Designing an antibody against a plant chitinase

How can a binder cover exposed nonpolar rings while also satisfying the charged and polar groups beside them? That is the problem at this site on a chitinase from Pentapetalae, where proline-rich loops lie near acidic side chains and a helix bearing arginine and serine. Every structure and binding effect here is computed, and none is observed.

Target sequence: MSLVFFPPIPCRGVAKYLWNNFLGGHSNSRPLGNAVLDGIDFDIEGGTSKYWDVLAKALKGYRKSIILSAAPQCPYPDAWLGTTINTGVFNYVWVQFYNNPPCQYSGNAANLLRYWKSIPANKIFLGLPASPAAAGSGYIPPDKLILEVLPNIKRSPKYGGVMLWSKYYDKGYSSAIKPHVLALDQA

Starting antibody Fv: VH: QVQLVESGGGVVQPGRSLRLSCAASGFTVSLSMMHWVRQAPGKGLEWVAVMMGGGGATDYVDSVKGRFTISRDNSKNTLYLQMNRLRAEDTAVYYCAREIVIPLYEGGRRYYFIMDVWGQGTTVTVSS VL: DIQMTQSPSSLSASVGDRVTITCRASQGIGKYLGWYQQKPGKAPKRLIYAADKLESGVPSRFSGSGSGTEFTLTISSVQPEDFVTYYCLQLLSIPYTFGGGTKVEIK

Co-folded model of the target and the binder:
């Protein structure tokens, strides 16, 4: 779920609202009725870079088992979420390694691997375009991904897998890489 | 105010070691890409090393690999350059610099990289 | 590695002249190029980022252009304080590389 606030709202109030209306709390007017979400995804691409860490920590304060995830772009720190990612509060981080030439694959993996290794998260999913049409830049041919990228990151305890943007653009990419993506012996 | 202050330069004999420091104020070193750049007397600028923010991946110009080590102490907000087996060609003014990421709209959101803050430099002279 | 070839290595100009400095990259770097000014004994100062974006506080007589492999810094009417050295810097890929520099001299 993406949140944009104008003007800034006290993050404890937003956390209480989310808890009571979508998570394990109570409200007379829950938007999804009796449904209870397992977590919140922070897909922040505008507004402010401030207060997301306070919001994330407040949500974890209601229940530690709440799943928090973020979908940053590969420049580190991300313009909107970088400070919050650095706290380690996110369970999963879906990093977009495309549309940013300095940190994407560009004929070799060196830049991508340098940025990937530097992201401070418990689990990192390598976000990629499923075809050349899915992004303006950063497409990695399956053979290059398998040979140049995956061997260098699969050993890491923070490797979570590959995320493809998107099902609409996936014309065989997922099938080609699937045998090589799964962690064989990960903790 | 964002500021970088280098120290630790001096005159040393070839083969010796020296550690440069770069004390930062006004921002957090561990969240930024940090660089060392040098300039030999009468010469141009040469990039030397980077330490990435976060997990701290590093890289170096070929001429110093195996001899120089970039590091940081997050509790002191300070970047270091350990220079071992110094040579005459390492004689230079050494600058530390911060790199930042700026989002711009150019056919969609794009991120551009800028070395925005530089220290005033510290001089290393390697001579007999 | 990406090589940056900067030309000329030096030039002479009078106050008010139009000055043009060129950098060529050994491979395409998009707009991941900055222009820096360096006065003697001082650290470099950023003039242009993203090839053609003017840094806040830099006089409007400075401009940048180019994309890919060819880049130009232009000073439309050189002023006395502009007779210093200029560098381009590619910021696409580590190792980052500077051009060789251009010293702009009076006369």

Numbering runs sequentially along each chain, without an antibody numbering scheme. Residues marked heavy or light are the binder's, and all others are the target's. Each candidate is compared with the parent sequence, meaning the best design so far.

1. If heavy A57D, heavy R109P and light L92F were adopted, would they be worth keeping? Result: No, predicted binding declines sharply. In the parent, the heavy Ala57 backbone hydrogen-bonds to Ser118, heavy Arg109 bonds to the Glu45 backbone, and light Leu92 rests on Pro101 and Pro102. The candidate has no reliable pose, so no single replacement can be blamed.

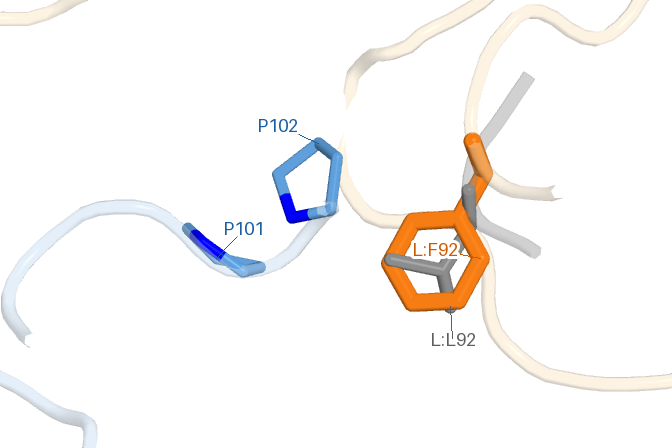
Light L92F beside Pro101 and Pro102, with the old side chain gray, the new one orange and target residues blue. Throughout, dashed lines are the polar contacts of just the one model drawn; only those that persist from model to model count as bonds in the text.

2. Is heavy R110G positive, negative or null for affinity? Result: Strongly positive, by prediction. This CDR-H3 arginine only grazes Asn99, Asn100 and Pro101, whereas the glycine makes a backbone hydrogen bond to Gln73. Heavy Arg109 also gains a salt bridge with Glu45, and heavy Tyr111 a bond to the Ala79 backbone. Shedding a bulky, little-used side chain probably lets the loop settle against the target. The candidate becomes the parent sequence.

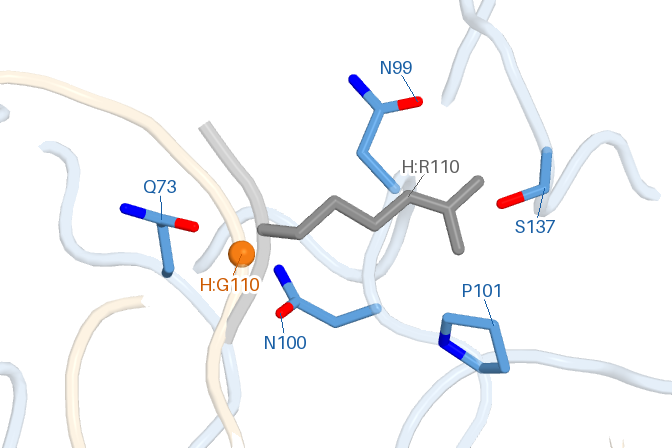
Heavy R110G with target Gln73, Asn99, Asn100 and Pro101.

3. Does heavy G55Q strengthen, weaken or preserve binding? Result: Strengthens it, by this computed estimate. The CDR-H2 position keeps its backbone bond with Ser118, while the new side chain lies along Ser118, Ile119 and Pro120 and hydrogen-bonds to Lys158. Heavy Ala57 now packs against Arg114 too. Glutamine seems to offer both length for packing and an amide for the lysine. It is carried forward.

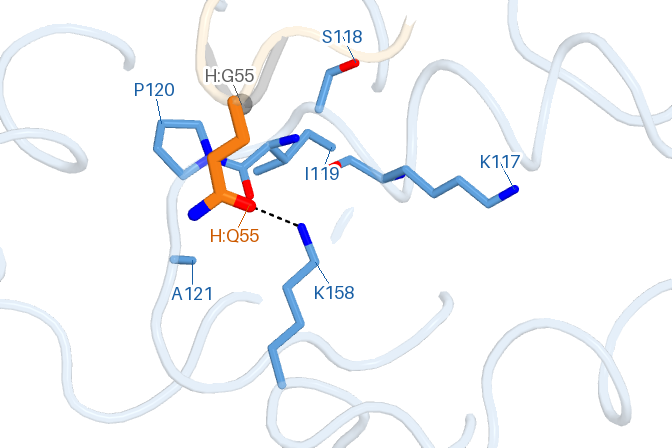
Heavy G55Q with target Ser118, Ile119, Pro120 and Lys158.

4. Heavy M52F, G110Y and F113Y together: gain, loss or wash? Result: A large predicted loss. Heavy Phe52 keeps methionine's contacts with Arg114, Tyr115 and Ser118, and heavy Tyr113 adds a hydrogen bond to Tyr115. However, heavy Tyr110 trades the Gln73 bond for packing on Pro101. Heavy Tyr111 switches its bonds from Asp78 and Ala79 to Gln73 and Trp80, and heavy Leu31 leaves Tyr76. New hydrogen bonds apparently do not make up for a disturbed fit.

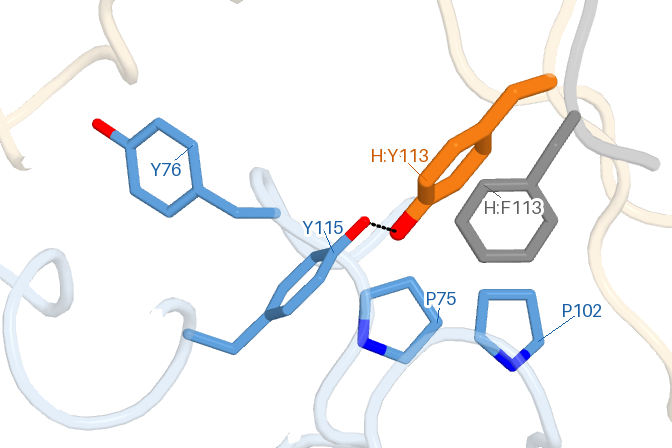
Heavy F113Y with target Pro75, Tyr76, Pro102 and Tyr115.

5. Will the target be bound less tightly after heavy G54R? Result: Yes, much less tightly in the model. This CDR-H2 glycine just brushes Tyr76, Ser118 and Pro120, and with arginine no dependable pose emerges. There may be little room here, or the loop may need glycine's backbone freedom.

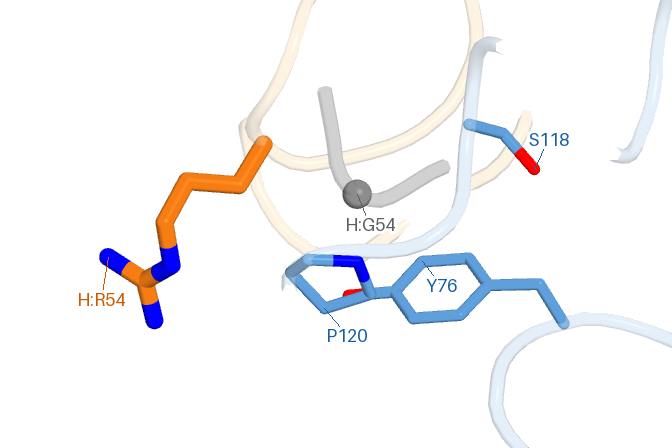
Heavy G54R with target Tyr76, Ser118 and Pro120.

6. Do heavy G53P, Y111W and F113G reduce affinity? Result: Yes, predicted affinity falls steeply. In the parent, heavy Gly53 skims Tyr76 and Ser118. Heavy Tyr111 lies against Gln73, Pro75 and Ala79 and bonds to Asp78, while heavy Phe113 covers Pro75 and Pro102. The candidate cannot be placed with confidence. A stiffer loop, a lost hydroxyl and a missing ring could each contribute.

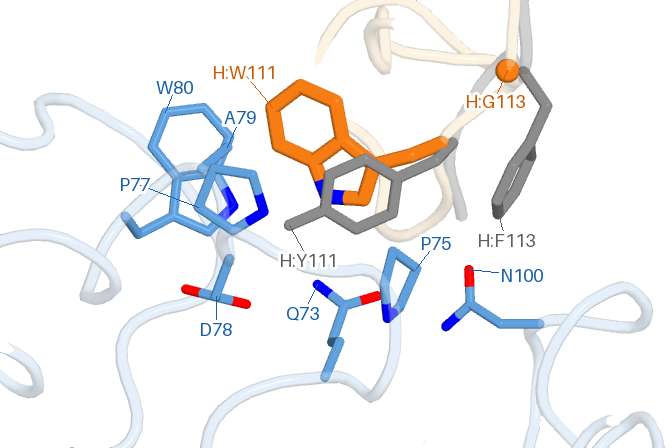
Heavy Y111W and F113G laid onto the earlier design's pose, with target Gln73, Pro75, Asp78 and Ala79.

7. Would heavy G54L, Q55E and G110K be worth keeping? Result: No, computed binding declines greatly. The pose becomes uncertain. Glutamate could in principle pair with Lys158 in place of heavy Gln55, but it arrives with side chains at two glycines, one of which bonds to Gln73. Their effects cannot be separated.

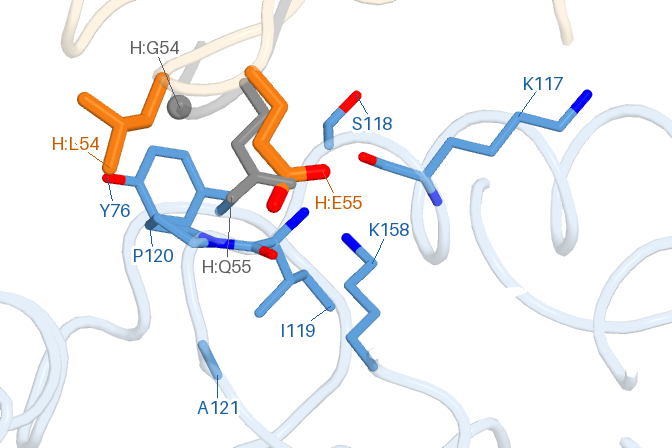
Heavy Q55E and G54L laid onto the earlier design's pose, with target Tyr76, Ser118, Pro120 and Lys158.

8. How does heavy P103Y rate: positive, negative or null? Result: Strongly negative for predicted affinity. The CDR-H3 proline sits against Ala79 and Trp80, while tyrosine finds no lasting contact. Heavy Tyr105 reaches Trp80 instead, but heavy Leu31 loses Tyr76, heavy Val101 loses Pro75, and heavy Gly110 loses its Gln73 bond. The compact, rigid proline probably shapes the loop as well as packing.

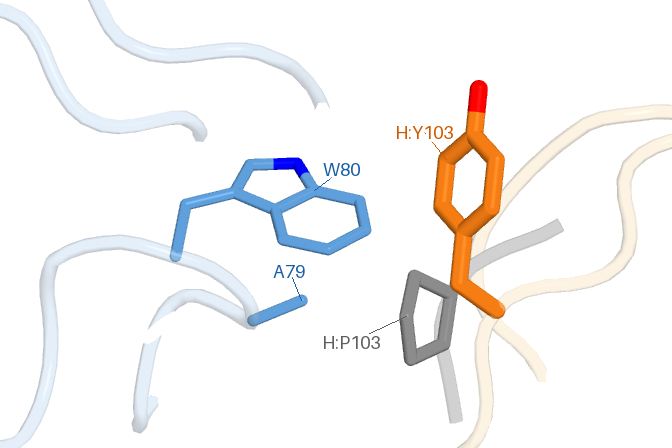
Heavy P103Y with target Ala79 and Trp80.

9. What is the best estimate for heavy V101T, heavy F113N and light Y32N: stronger, weaker or preserved binding? Result: Far weaker, by this estimate. In the parent, these residues together cover Pro75, Pro101 and Pro102. The candidate yields no trustworthy pose. Proline rings offer mainly nonpolar surface, so small polar replacements plausibly suit them poorly, though none is tested alone.

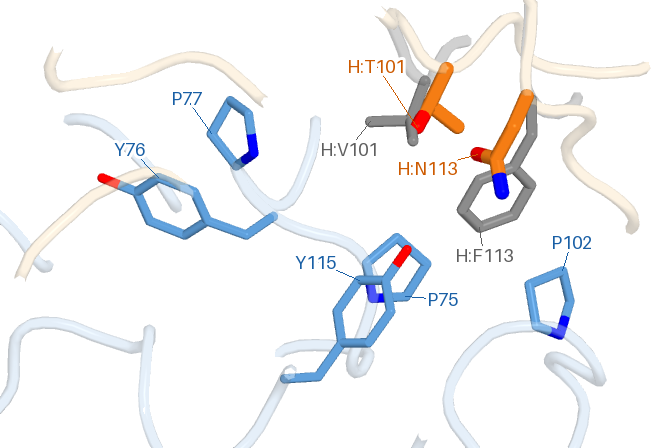
Heavy F113N and V101T laid onto the earlier design's pose, with target Pro75, Pro102 and Tyr115.

10. Are heavy Q55Y, heavy A57Q and light L92W a gain, a loss or a wash? Result: A large computed loss. All enlarge residues already in contact: heavy Gln55 along Ser118 to Pro120, heavy Ala57 at Arg114, and light Leu92 at Pro101 and Pro102. Crowding is possible, but without a credible pose the contacts cannot explain the result.

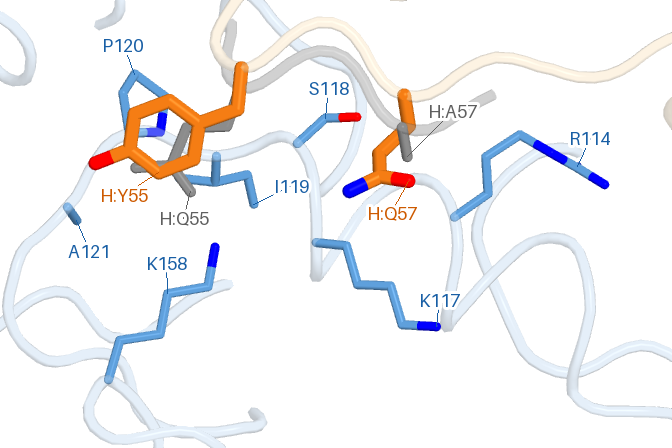
Heavy Q55Y and A57Q with target Arg114, Ser118, Pro120 and Lys158.

11. Will the target be held less tightly after heavy Q55G, heavy A57D and light Y32W? Result: Yes, far less tightly, as modelled. Heavy Gly55 keeps the Ser118 backbone bond but gives up glutamine's packing and Lys158 bond, undoing the earlier gain. Heavy Asp57 loses alanine's packing and backbone bond, and forms no salt bridge despite nearby Arg114 and Lys117. Light Trp32 still covers Pro101 and Pro102. Heavy Tyr111 gains a backbone bond to Asn100, but contacts with Tyr76 and Asn111 are lost.

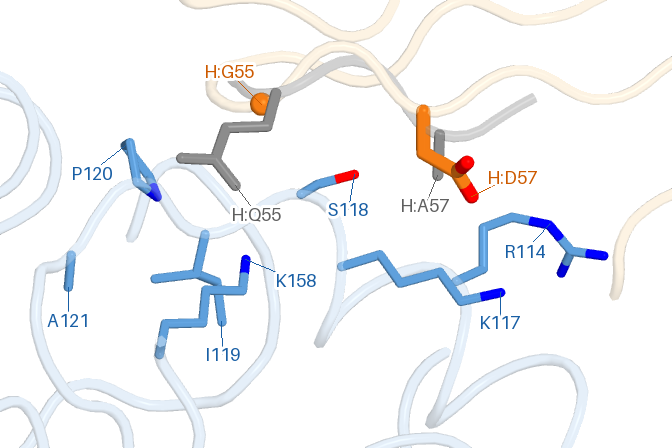
Heavy Q55G and A57D with target Arg114, Lys117, Ser118 and Lys158.

12. Does heavy G53E reduce affinity? Result: Yes, predicted affinity decreases greatly. The glycine makes only glancing contact with Tyr76 and Ser118, yet glutamate leaves the pose unresolved. Since the proline-containing candidate also fares badly, this CDR-H2 position may need smallness or flexibility.

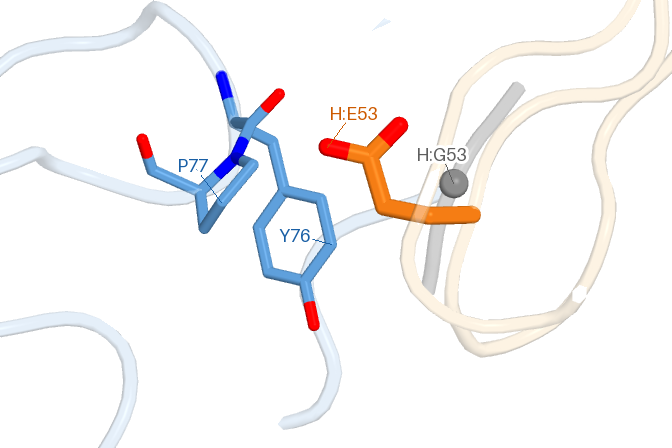
Heavy G53E laid onto the earlier design's pose, with target Tyr76 and Pro77.

13. If heavy G54L, heavy P103E and light I94L were adopted, would they be worth keeping? Result: No, modelled binding drops sharply. The replacements add bulk near Tyr76, put a charge where proline meets Ala79 and Trp80, and reshape the side chain against Arg114. No reliable pose remains to show which matters most.

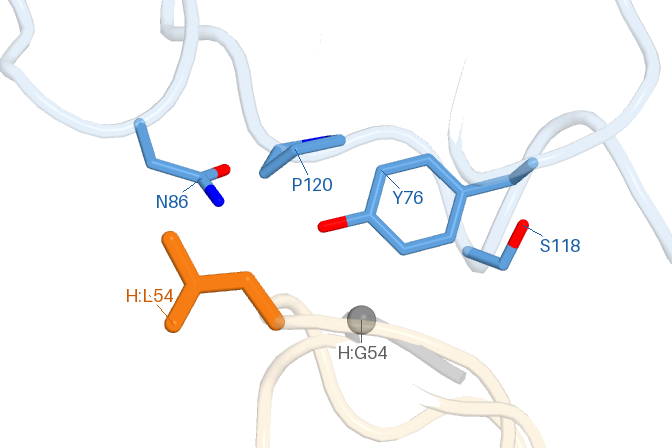
Heavy G54L with target Tyr76, Asn86, Ser118 and Pro120.

14. Is heavy P103W positive, negative or null? Result: Strongly negative, by prediction. Tryptophan touches Trp80 but gives up Ala79, and the same contacts with Tyr76, Pro75 and Gln73 disappear as with tyrosine. This supports the inference that proline positions the surrounding loop.

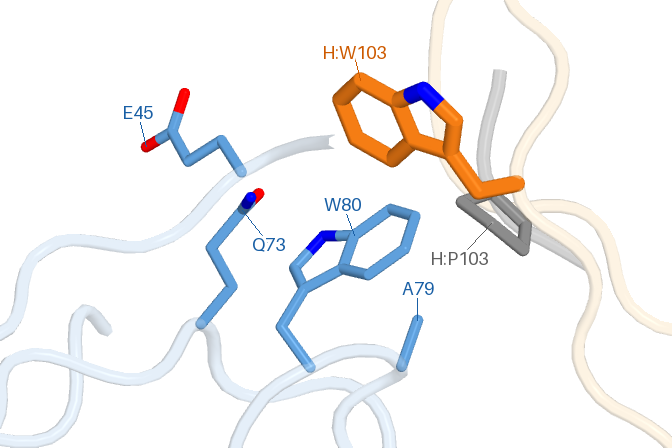
Heavy P103W with target Gln73, Ala79 and Trp80.

15. Does heavy G54I strengthen, weaken or preserve binding? Result: Weakens it greatly, by this estimate. A nonpolar side chain might seem suited to Tyr76 and Pro120, which the glycine brushes, but no dependable pose results. Both arginine and isoleucine fare badly alone, suggesting that size or backbone geometry matters more than charge.

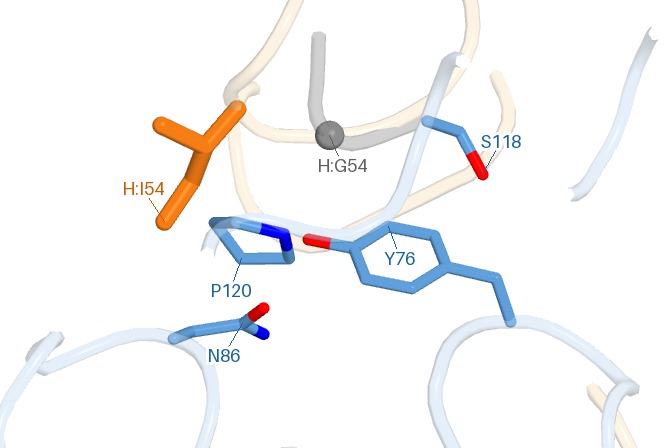
Heavy G54I with target Tyr76, Asn86, Ser118 and Pro120.

16. Heavy M33Q, heavy G108R and light I94V: gain, loss or wash? Result: A predicted gain. In CDR-H1, heavy Met33 hardly reaches Tyr115, whereas glutamine hydrogen-bonds to the Tyr76 backbone. Heavy Arg108, like the glycine before it, only grazes Glu45, and light Val94 keeps isoleucine's contact with Arg114. Backbone bonds also appear from heavy Tyr111 to Asn100 and from light Leu92 to Asn111. No replacement earns the credit alone, and all are carried forward.

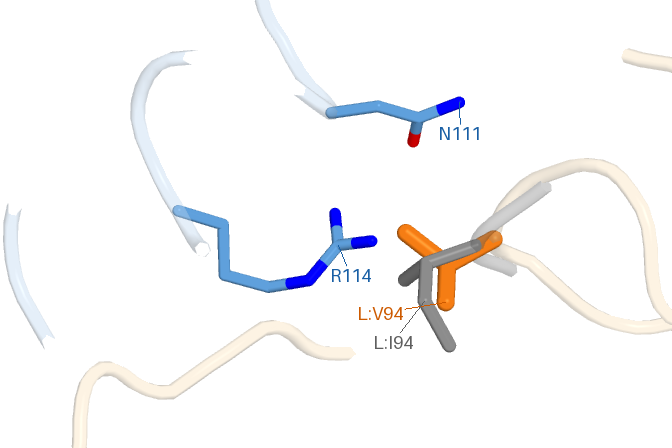
Light I94V with target Asn111 and Arg114.

The best design overall combines heavy M33Q, G55Q, G108R and R110G with light I94V. Its modelled interface is confident, and its predicted binding is far better than that of the starting design.

Final sequence: VH: QVQLVESGGGVVQPGRSLRLSCAASGFTVSLSQMHWVRQAPGKGLEWVAVMMGGQGATDYVDSVKGRFTISRDNSKNTLYLQMNRLRAEDTAVYYCAREIVIPLYEGRRGYYFIMDVWGQGTTVTVSS VL: DIQMTQSPSSLSASVGDRVTITCRASQGIGKYLGWYQQKPGKAPKRLIYAADKLESGVPSRFSGSGSGTEFTLTISSVQPEDFVTYYCLQLLSVPYTFGGGTKVEIK

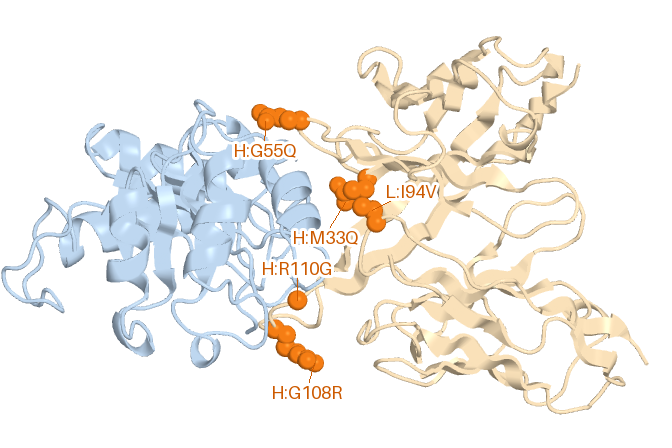
The final complex, with the target pale blue, the binder pale orange and side chains that differ from the start as orange spheres.

The predictions favor nonpolar cover for the target's prolines: heavy Val101 and Phe113 at Pro75, and light Tyr32 and Leu92 at Pro101 and Pro102. They favor a compact proline at heavy 103 against Ala79 and Trp80, with heavy Tyr111 packing nearby and bonding to Asp78. Around the helix, heavy Met52, heavy Ala57 and light Val94 pack against Arg114, while CDR-H2 backbone bonds hold Ser118.

Favored polar side chains have definite partners: heavy Arg109 with Glu45, heavy Gln55 with Lys158 and, less certainly, heavy Gln33 with the Tyr76 backbone. The predictions also favor glycine at heavy 53, 54 and 110. They argue against adding bulk at those glycines, putting large aromatics at heavy 103, or making the proline-covering residues small and polar.